# Redesigning a minibinder against a Rhodococcus YbaB/EbfC protein

The target was a YbaB/EbfC DNA-binding family protein from Rhodococcus.

Target sequence: MDTAETTITTATARNRSGTVSVRTTEQGLPVDLHIDQSELRYGAAQLAEQIVSLCRRATLEAAALHREELAGRGMPEGLLNRLGLPTHDDVQRARRDDARTAGSPSATGW

Starting binder: MSKKEDKIFKKEIKLFEKLLEKIEKLVEKKMKGKELPEEMKDEFKEIKEELKKMKKSNKKSKKLFKAMFKNFVELIKSLAKILS

Structure prediction before any mutation:
Amino acid sequence: MDTAETTITTATARNRSGTVSVRTTEQGLPVDLHIDQSELRYGAAQLAEQIVSLCRRATLEAAALHREELAGRGMPEGLLNRLGLPTHDDVQRARRDDARTAGSPSATGW
Amino acid sequence: MSKKEDKIFKKEIKLFEKLLEKIEKLVEKKMKGKELPEEMKDEFKEIKEELKKMKKSNKKSKKLFKAMFKNFVELIKSLAKILS
């Protein structure tokens, strides 16, 4: 039994059409990228903006899952907050912001 | 960093390296034996150097991660140009 195997918290985000998806860790390291060949026709700048946006979203989702894991192990909420881990509400707020201003490059980028 | 956190971090790095390898193969296939653009060669090199630093430090460093991710974004822009 391999219960000692280390598991990594990741999450996947995809665009509305499902033609581009990115999976990252809670630290934001990309670990998988899928691009439908039909998407390659729409130009480099658009694809890059989508991938950056999806990476940000996947990272936030993975971090929220990691928070849930730590909470389930009994980590107190004060410590989770000091670690800066997002809540489910933080993820939903970020999704709402992305939908409203999708594609807008922030001066603060990643 | 605990020994468990060290293992997780190292595994995360390996997964990212596998993604980079996939990207390298895709680029090589598209180039059909031509030399990669100098900008893209530099981007791969810089990312690999940042990864070496992260492996040596064996710790979560916001500064190192931001630099590496910035280079990754530039690599993705270059990839999109080649593939388009």

All structures and outcomes here were computed predictions, untested by experiment.

## 1. I8T + E12Y + K77W + A80G

I8T + E12Y + K77W + A80G left the binder's predicted hold far looser than that of the starting design, the first incumbent. Binder I8 had rested on target T6, E12 on target I8 and T25, and K77 and A80 on the helix bearing target A44 and A48. The variant could not be placed reliably. Glycine may have destabilized the binder's third helix, but no replacement could be singled out.

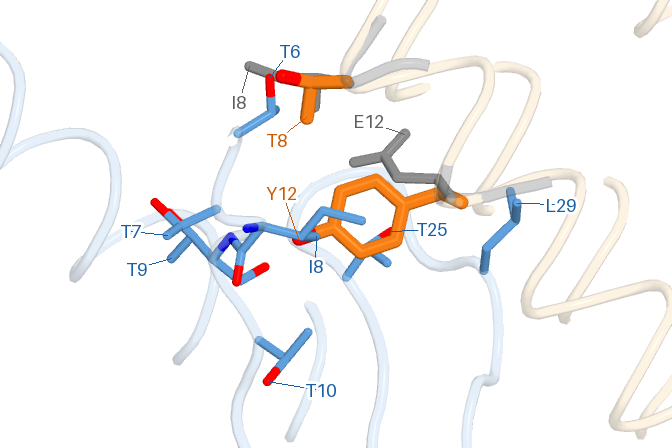
E12Y + I8T overlaid on the incumbent's pose near target T6, I8 and T25, with old side chains gray, new ones orange and target residues blue. Each close-up shows one of several predicted models, with close polar atoms joined by dashes; the discussion ignores those that don't recur across predictions.

## 2. E12A + F69I

The E12A + F69I variant's modelled engagement faded sharply, leaving no dependable binding position. Alanine removed a charge near target E26 but shortened a side chain that had met target I8 and T25. Isoleucine replaced a ring lying against target P30, C55 and W110. Either change could have been responsible.

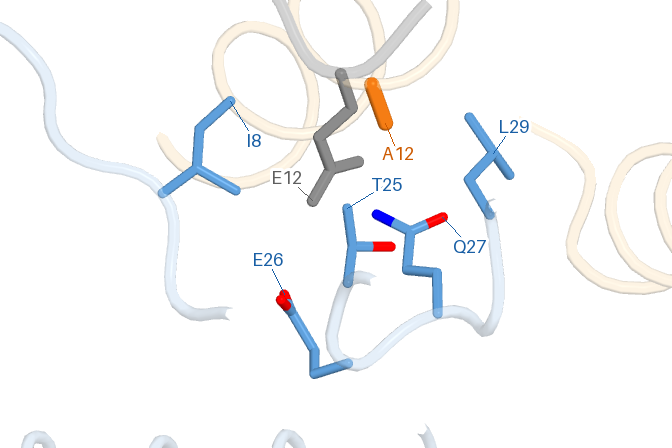
E12A overlaid on the incumbent's pose near target I8, T25 and E26.

## 3. K11I + E35A + N58D + M68Q

On this prediction, K11I + E35A + N58D + M68Q made binding much weaker. Binder K11 had hydrogen-bonded to the backbone of target T6, and binder M68 had leaned on target L29. The new complex was uncertain, but these positions seemed likelier culprits than binder loop residues 35 and 58, which had lacked consistent target contacts.

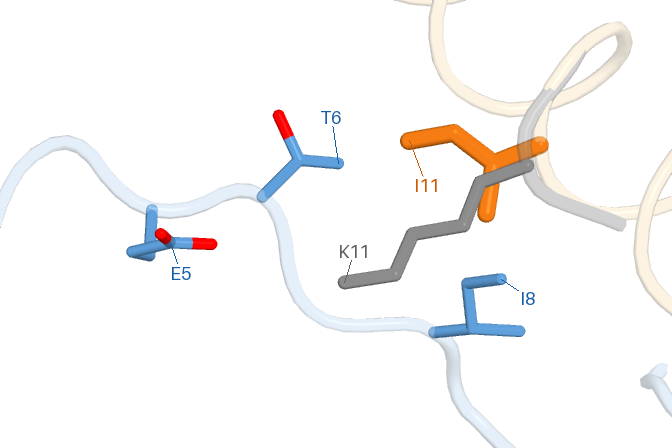
K11I overlaid on the incumbent's pose near target E5, T6 and I8.

## 4. K22F + A80D

After K22F + A80D, predicted affinity was far lower, with no credible docking. Phenylalanine could not keep binder K22's salt bridge to target D32. Aspartate put a charge where binder A80 had met nonpolar target A44 and L47, probably a costly place to shed water.

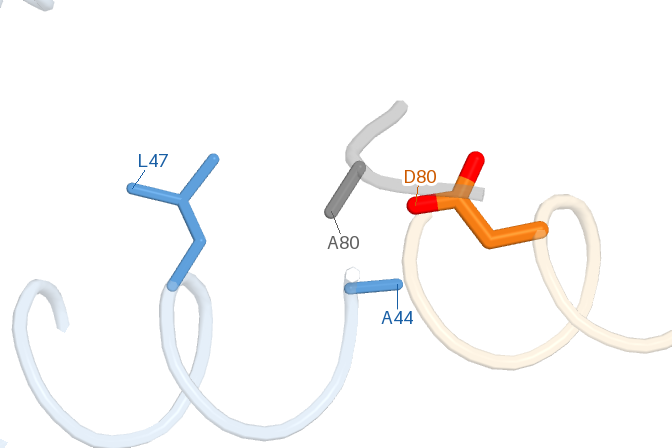
A80D overlaid on the incumbent's pose near target A44 and L47.

## 5. I8N + F9S + E12S + I76M

I8N + F9S + E12S + I76M left the modelled hold much looser and the placement unresolved. Small polar side chains in the first helix may have offered too little surface to target T6, I8, T25 and Q27. Flexible methionine also replaced the branched isoleucine facing target I51.

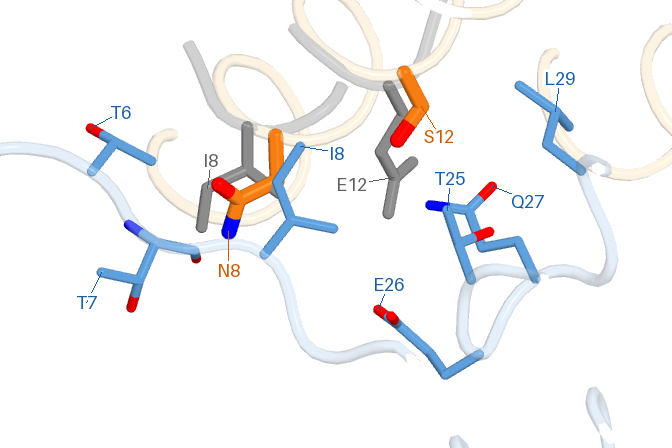
E12S + I8N overlaid on the incumbent's pose near target T6, I8 and T25.

## 6. L19Y + F69A

The L19Y + F69A variant's predicted engagement fell steeply. Both original residues had touched target P30, with binder L19 also covering target V31 and D32. Tyrosine may have crowded this patch while alanine left a gap, though no reliable structure emerged to show it.

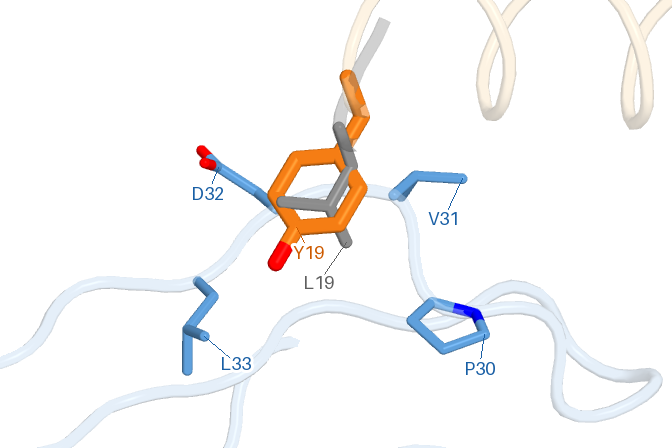
L19Y beside target P30, V31, D32 and L33.

## 7. E12M + F16L + K77E + A80S

As computed, E12M + F16L + K77E + A80S made binding far weaker, with no settled arrangement. Leucine removed the ring that had covered target L29 and P30. Glutamate reversed the charge beside target A48, and serine added polarity near target A44 and L47. Poorer nonpolar packing was a plausible cause.

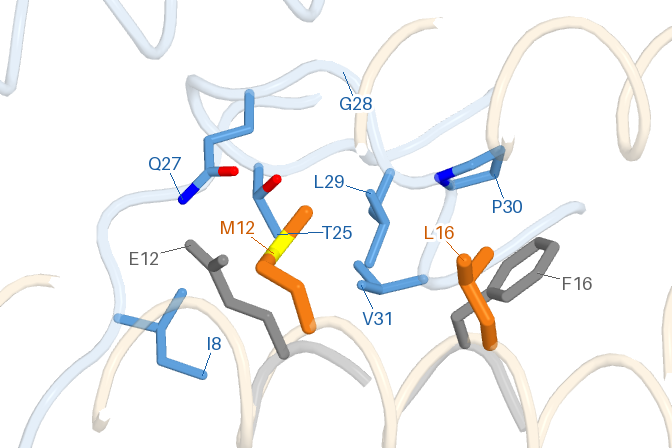
E12M + F16L overlaid on the incumbent's pose near target T25, L29 and P30.

## 8. I8V + K77R

After I8V + K77R, expected affinity was about the same, so the incumbent stayed. Binder V8 only grazed target T6, T7 and I8, and R77 only brushed target A48, where the originals had sat against T6 and A48. Binder K22 gained a hydrogen bond to target L33's backbone, while binder F65 left target G28. These conservative replacements appeared tolerable together.

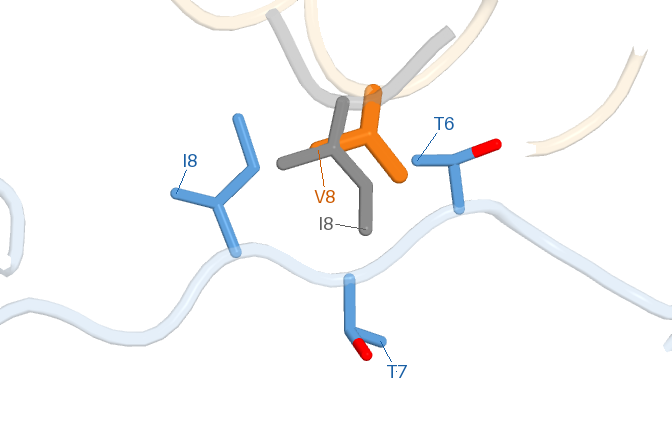
I8V beside target T6, T7 and I8.

## 9. K11I + L15E + M54F + M68Q

K11I + L15E + M54F + M68Q left the computed hold far looser, without a trustworthy complex. Binder L15 had lain against target V31, a nonpolar partner probably ill suited to glutamate. However, K11I and M68Q had also featured in variant 3 and might explain both declines.

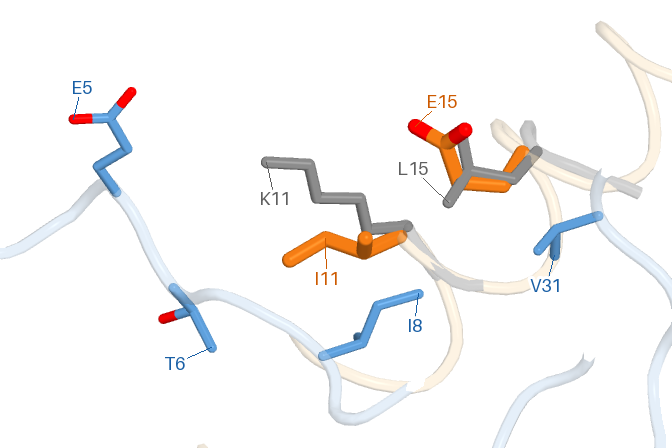
K11I + L15E beside target T6, I8 and V31.

## 10. K11W + F65W + F72I + K81I

Modelled engagement faded greatly with K11W + F65W + F72I + K81I, and the new contacts could not be established. Bulky tryptophans may have fitted poorly where binder K11 had met target T6 and I8, and binder F65 had met target G28 and L29. The isoleucines changed the side chains facing target P30 and A44.

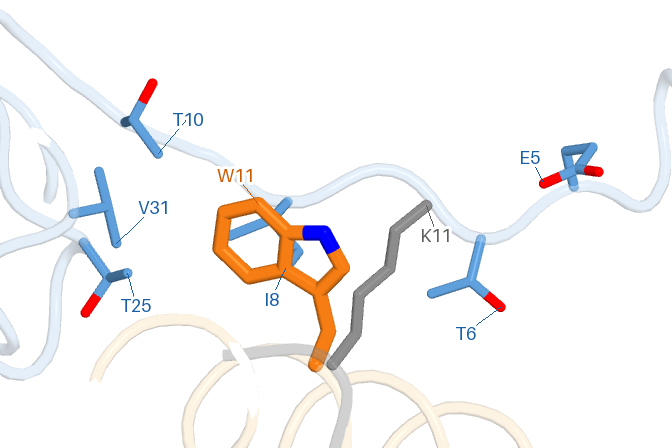
K11W overlaid on the incumbent's pose near target T6 and I8.

## 11. F72L + V73F

On this prediction, F72L + V73F made binding weaker. Binder L72 still met target P30, and binder F73 kept target V52 while adding W110. Other contacts appeared too, but binder E12, F16 and F65 lost target T25, P30 and G28, respectively. Those losses may have outweighed the gains.

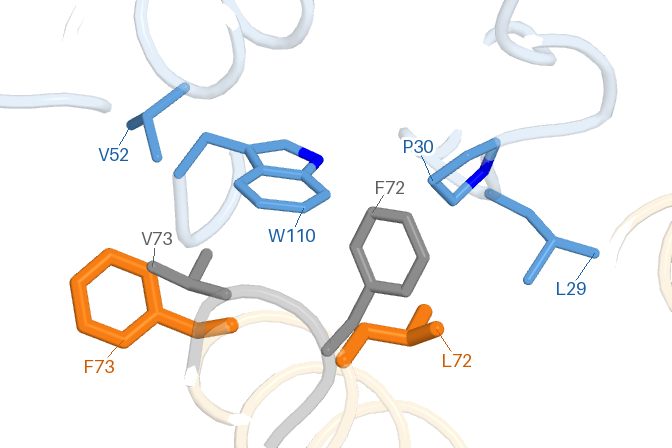
V73F + F72L beside target P30, V52 and W110.

## 12. F65I + F69I

After F65I + F69I, predicted affinity was far higher, and this variant became the incumbent. Binder position 65 moved from target G28 and L29 to Q27. Position 69 exchanged target P30 and C55 for G28 and G109, keeping W110. Binder L15 gained target I8, binder F72 gained target W110, and binder K22 hydrogen-bonded to target L33's backbone, although packing on target V52 and A48 was lost.

Smaller hydrophobic side chains may have let the third helix settle against the target's loops. Since F69I also appeared in variant 2, the outcome seemed to depend on the accompanying replacement.

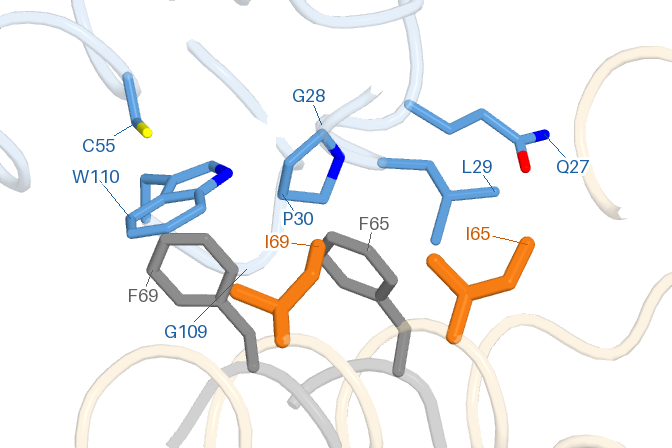
F69I + F65I beside target Q27, G28, G109 and W110.

## 13. L19E + M68W + I69S + A80L

L19E + M68W + I69S + A80L left the predicted hold far looser than the new incumbent's, with no clear placement. Glutamate probably suited neither nonpolar target P30 and V31 nor acidic D32. Serine removed hydrophobic bulk facing target W110, while tryptophan and leucine added bulk near target L29 and A44, respectively.

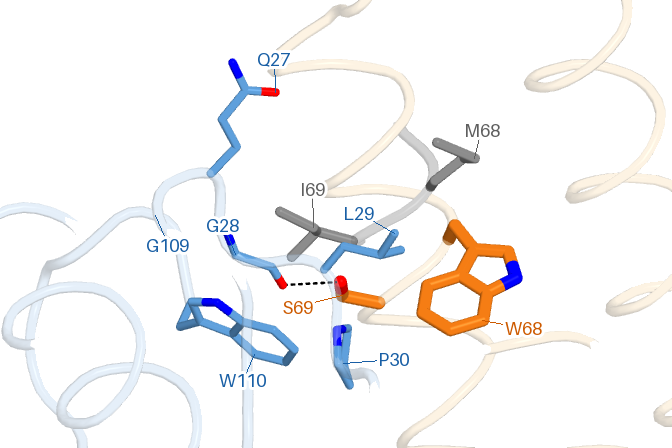
I69S + M68W beside target G28, L29 and W110.

## 14. L15P + F16L + K60F + S84A

The L15P + F16L + K60F + S84A variant's computed engagement dropped sharply, leaving its position uncertain. Proline probably disrupted the first helix where it met target I8 and V31. Phenylalanine also could not preserve binder K60's salt bridge to target E26.

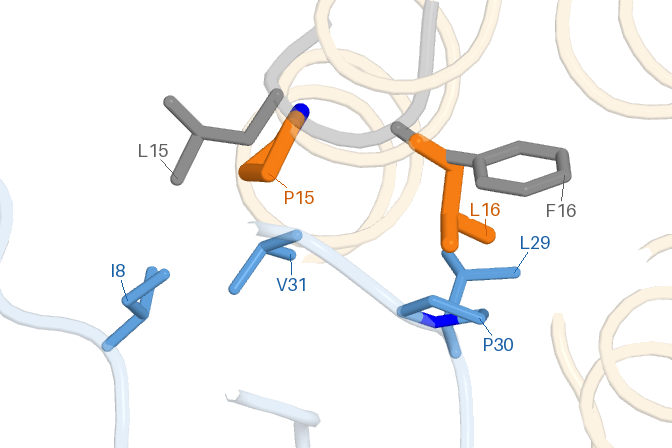
F16L + L15P overlaid on the incumbent's pose near target I8, P30 and V31.

## 15. K11E + E12A + L19T + K66D

As modelled, K11E + E12A + L19T + K66D made binding much weaker, with no convincing fit. Two binder lysines became acidic, including the one bonded to target T6's backbone. Alanine and threonine may also have been too short to cover target T25 and the P30 to D32 stretch.

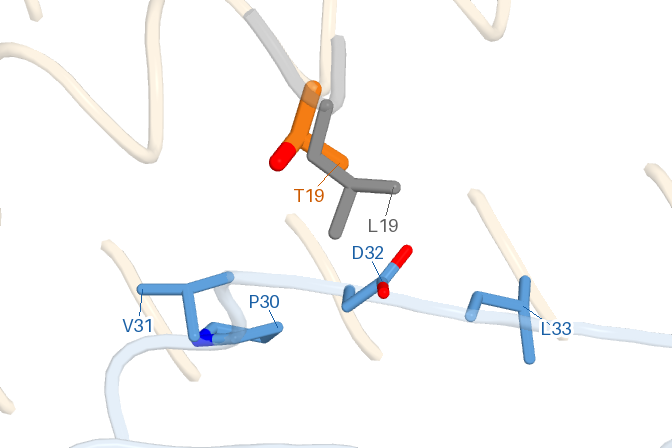
L19T overlaid on the incumbent's pose near target P30, V31 and D32.

## 16. E12D + L15F + A80T + S84L

After E12D + L15F + A80T + S84L, expected affinity was far lower and the docking unreliable. Aspartate retained the negative charge that had sat near target E26. The other replacements enlarged side chains facing target I8 and V31 or the surface around target A44, possibly crowding them.

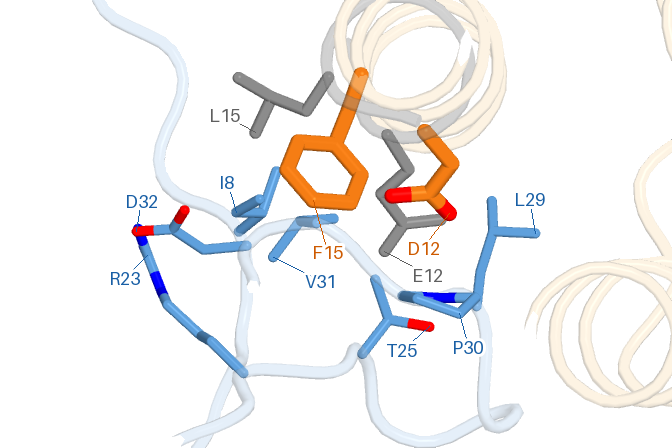
E12D + L15F overlaid on the incumbent's pose near target I8, T25 and V31.

## 17. K7A + E12A + F72H + S84I

K7A + E12A + F72H + S84I left the modelled hold much looser, with no well-defined complex. Binder K7 had only skimmed target T6, whereas binder F72 had pressed against target P30 and W110, which may have suited polar histidine less. E12A and the added bulk near target G43 and A44 were also suspects.

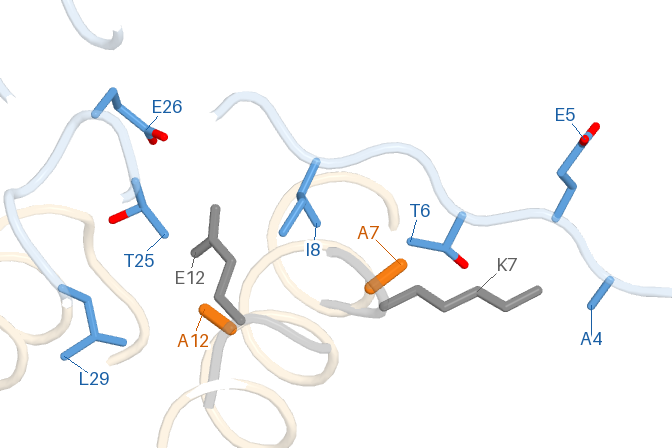
E12A + K7A overlaid on the incumbent's pose near target T6, I8 and T25.

## 18. I8R + E12Q + M54L + K70L

The I8R + E12Q + M54L + K70L variant's predicted engagement intensified, making it the incumbent. Binder R8 left target T6 for I8 and H66, forming a hydrogen bond with H66 and a salt bridge with target E26. Binder Q12 kept target I8 and T25, added Q27, and hydrogen-bonded to T25 and E26. Trading repulsion for attraction near E26 probably helped, though no replacement was tested alone. Binder positions 54 and 70 had no persistent target contacts before or after.

The binder also shifted. Its K4 formed a salt bridge with target E5, its F9 met target Q27, and its K66 bonded to target W110's backbone. Its K22 lost target D32 and L33, and its I65 lost target Q27.

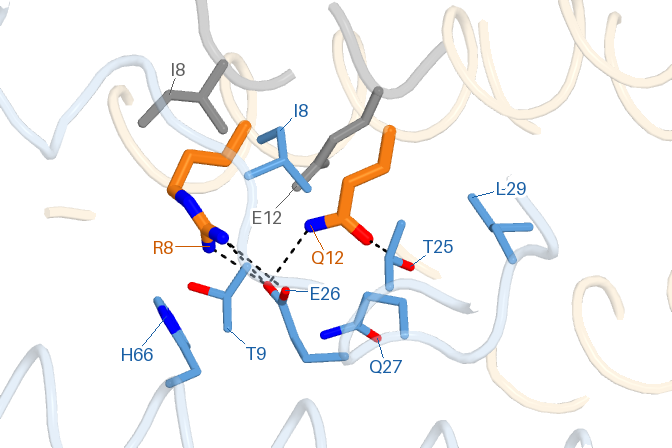
E12Q + I8R beside target I8, T25, E26, Q27 and H66.

## What this target wants from a binder

The best design carried I8R + E12Q + M54L + F65I + F69I + K70L. It was predicted to bind far better than the start, with a confidently modelled interface.

Final binder: MSKKEDKRFKKQIKLFEKLLEKIEKLVEKKMKGKELPEEMKDEFKEIKEELKKLKKSNKKSKKLIKAMILNFVELIKSLAKILS

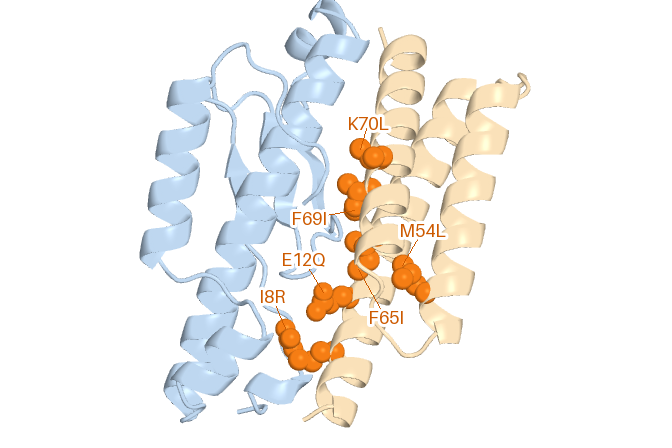
The final complex, with the target pale blue, the binder pale orange and side chains differing from the start as orange spheres.

On the binder's first helix, the predictions favored arginine at 8 and neutral, hydrogen-bonding glutamine at 12 to complement target E26, with lysine at 11 bonding to target T6's backbone. Binder L15, F16 and L19 supplied hydrophobic cover for target I8, P30 and V31.

On the third helix, they favored paired isoleucines over phenylalanines at 65 and 69, while retaining aromatic F72 against target P30. Nonpolar binder V73, I76 and L83 met target V52, I51 and L40, respectively.

The predictions disfavored variants with polar, aromatic or helix-breaking residues at binder 15 or 19, tiny side chains at 69, or replacements of binder K11, F16, M68, F72 or A80. Because replacements always came in groups, each of these cautions remained an inference.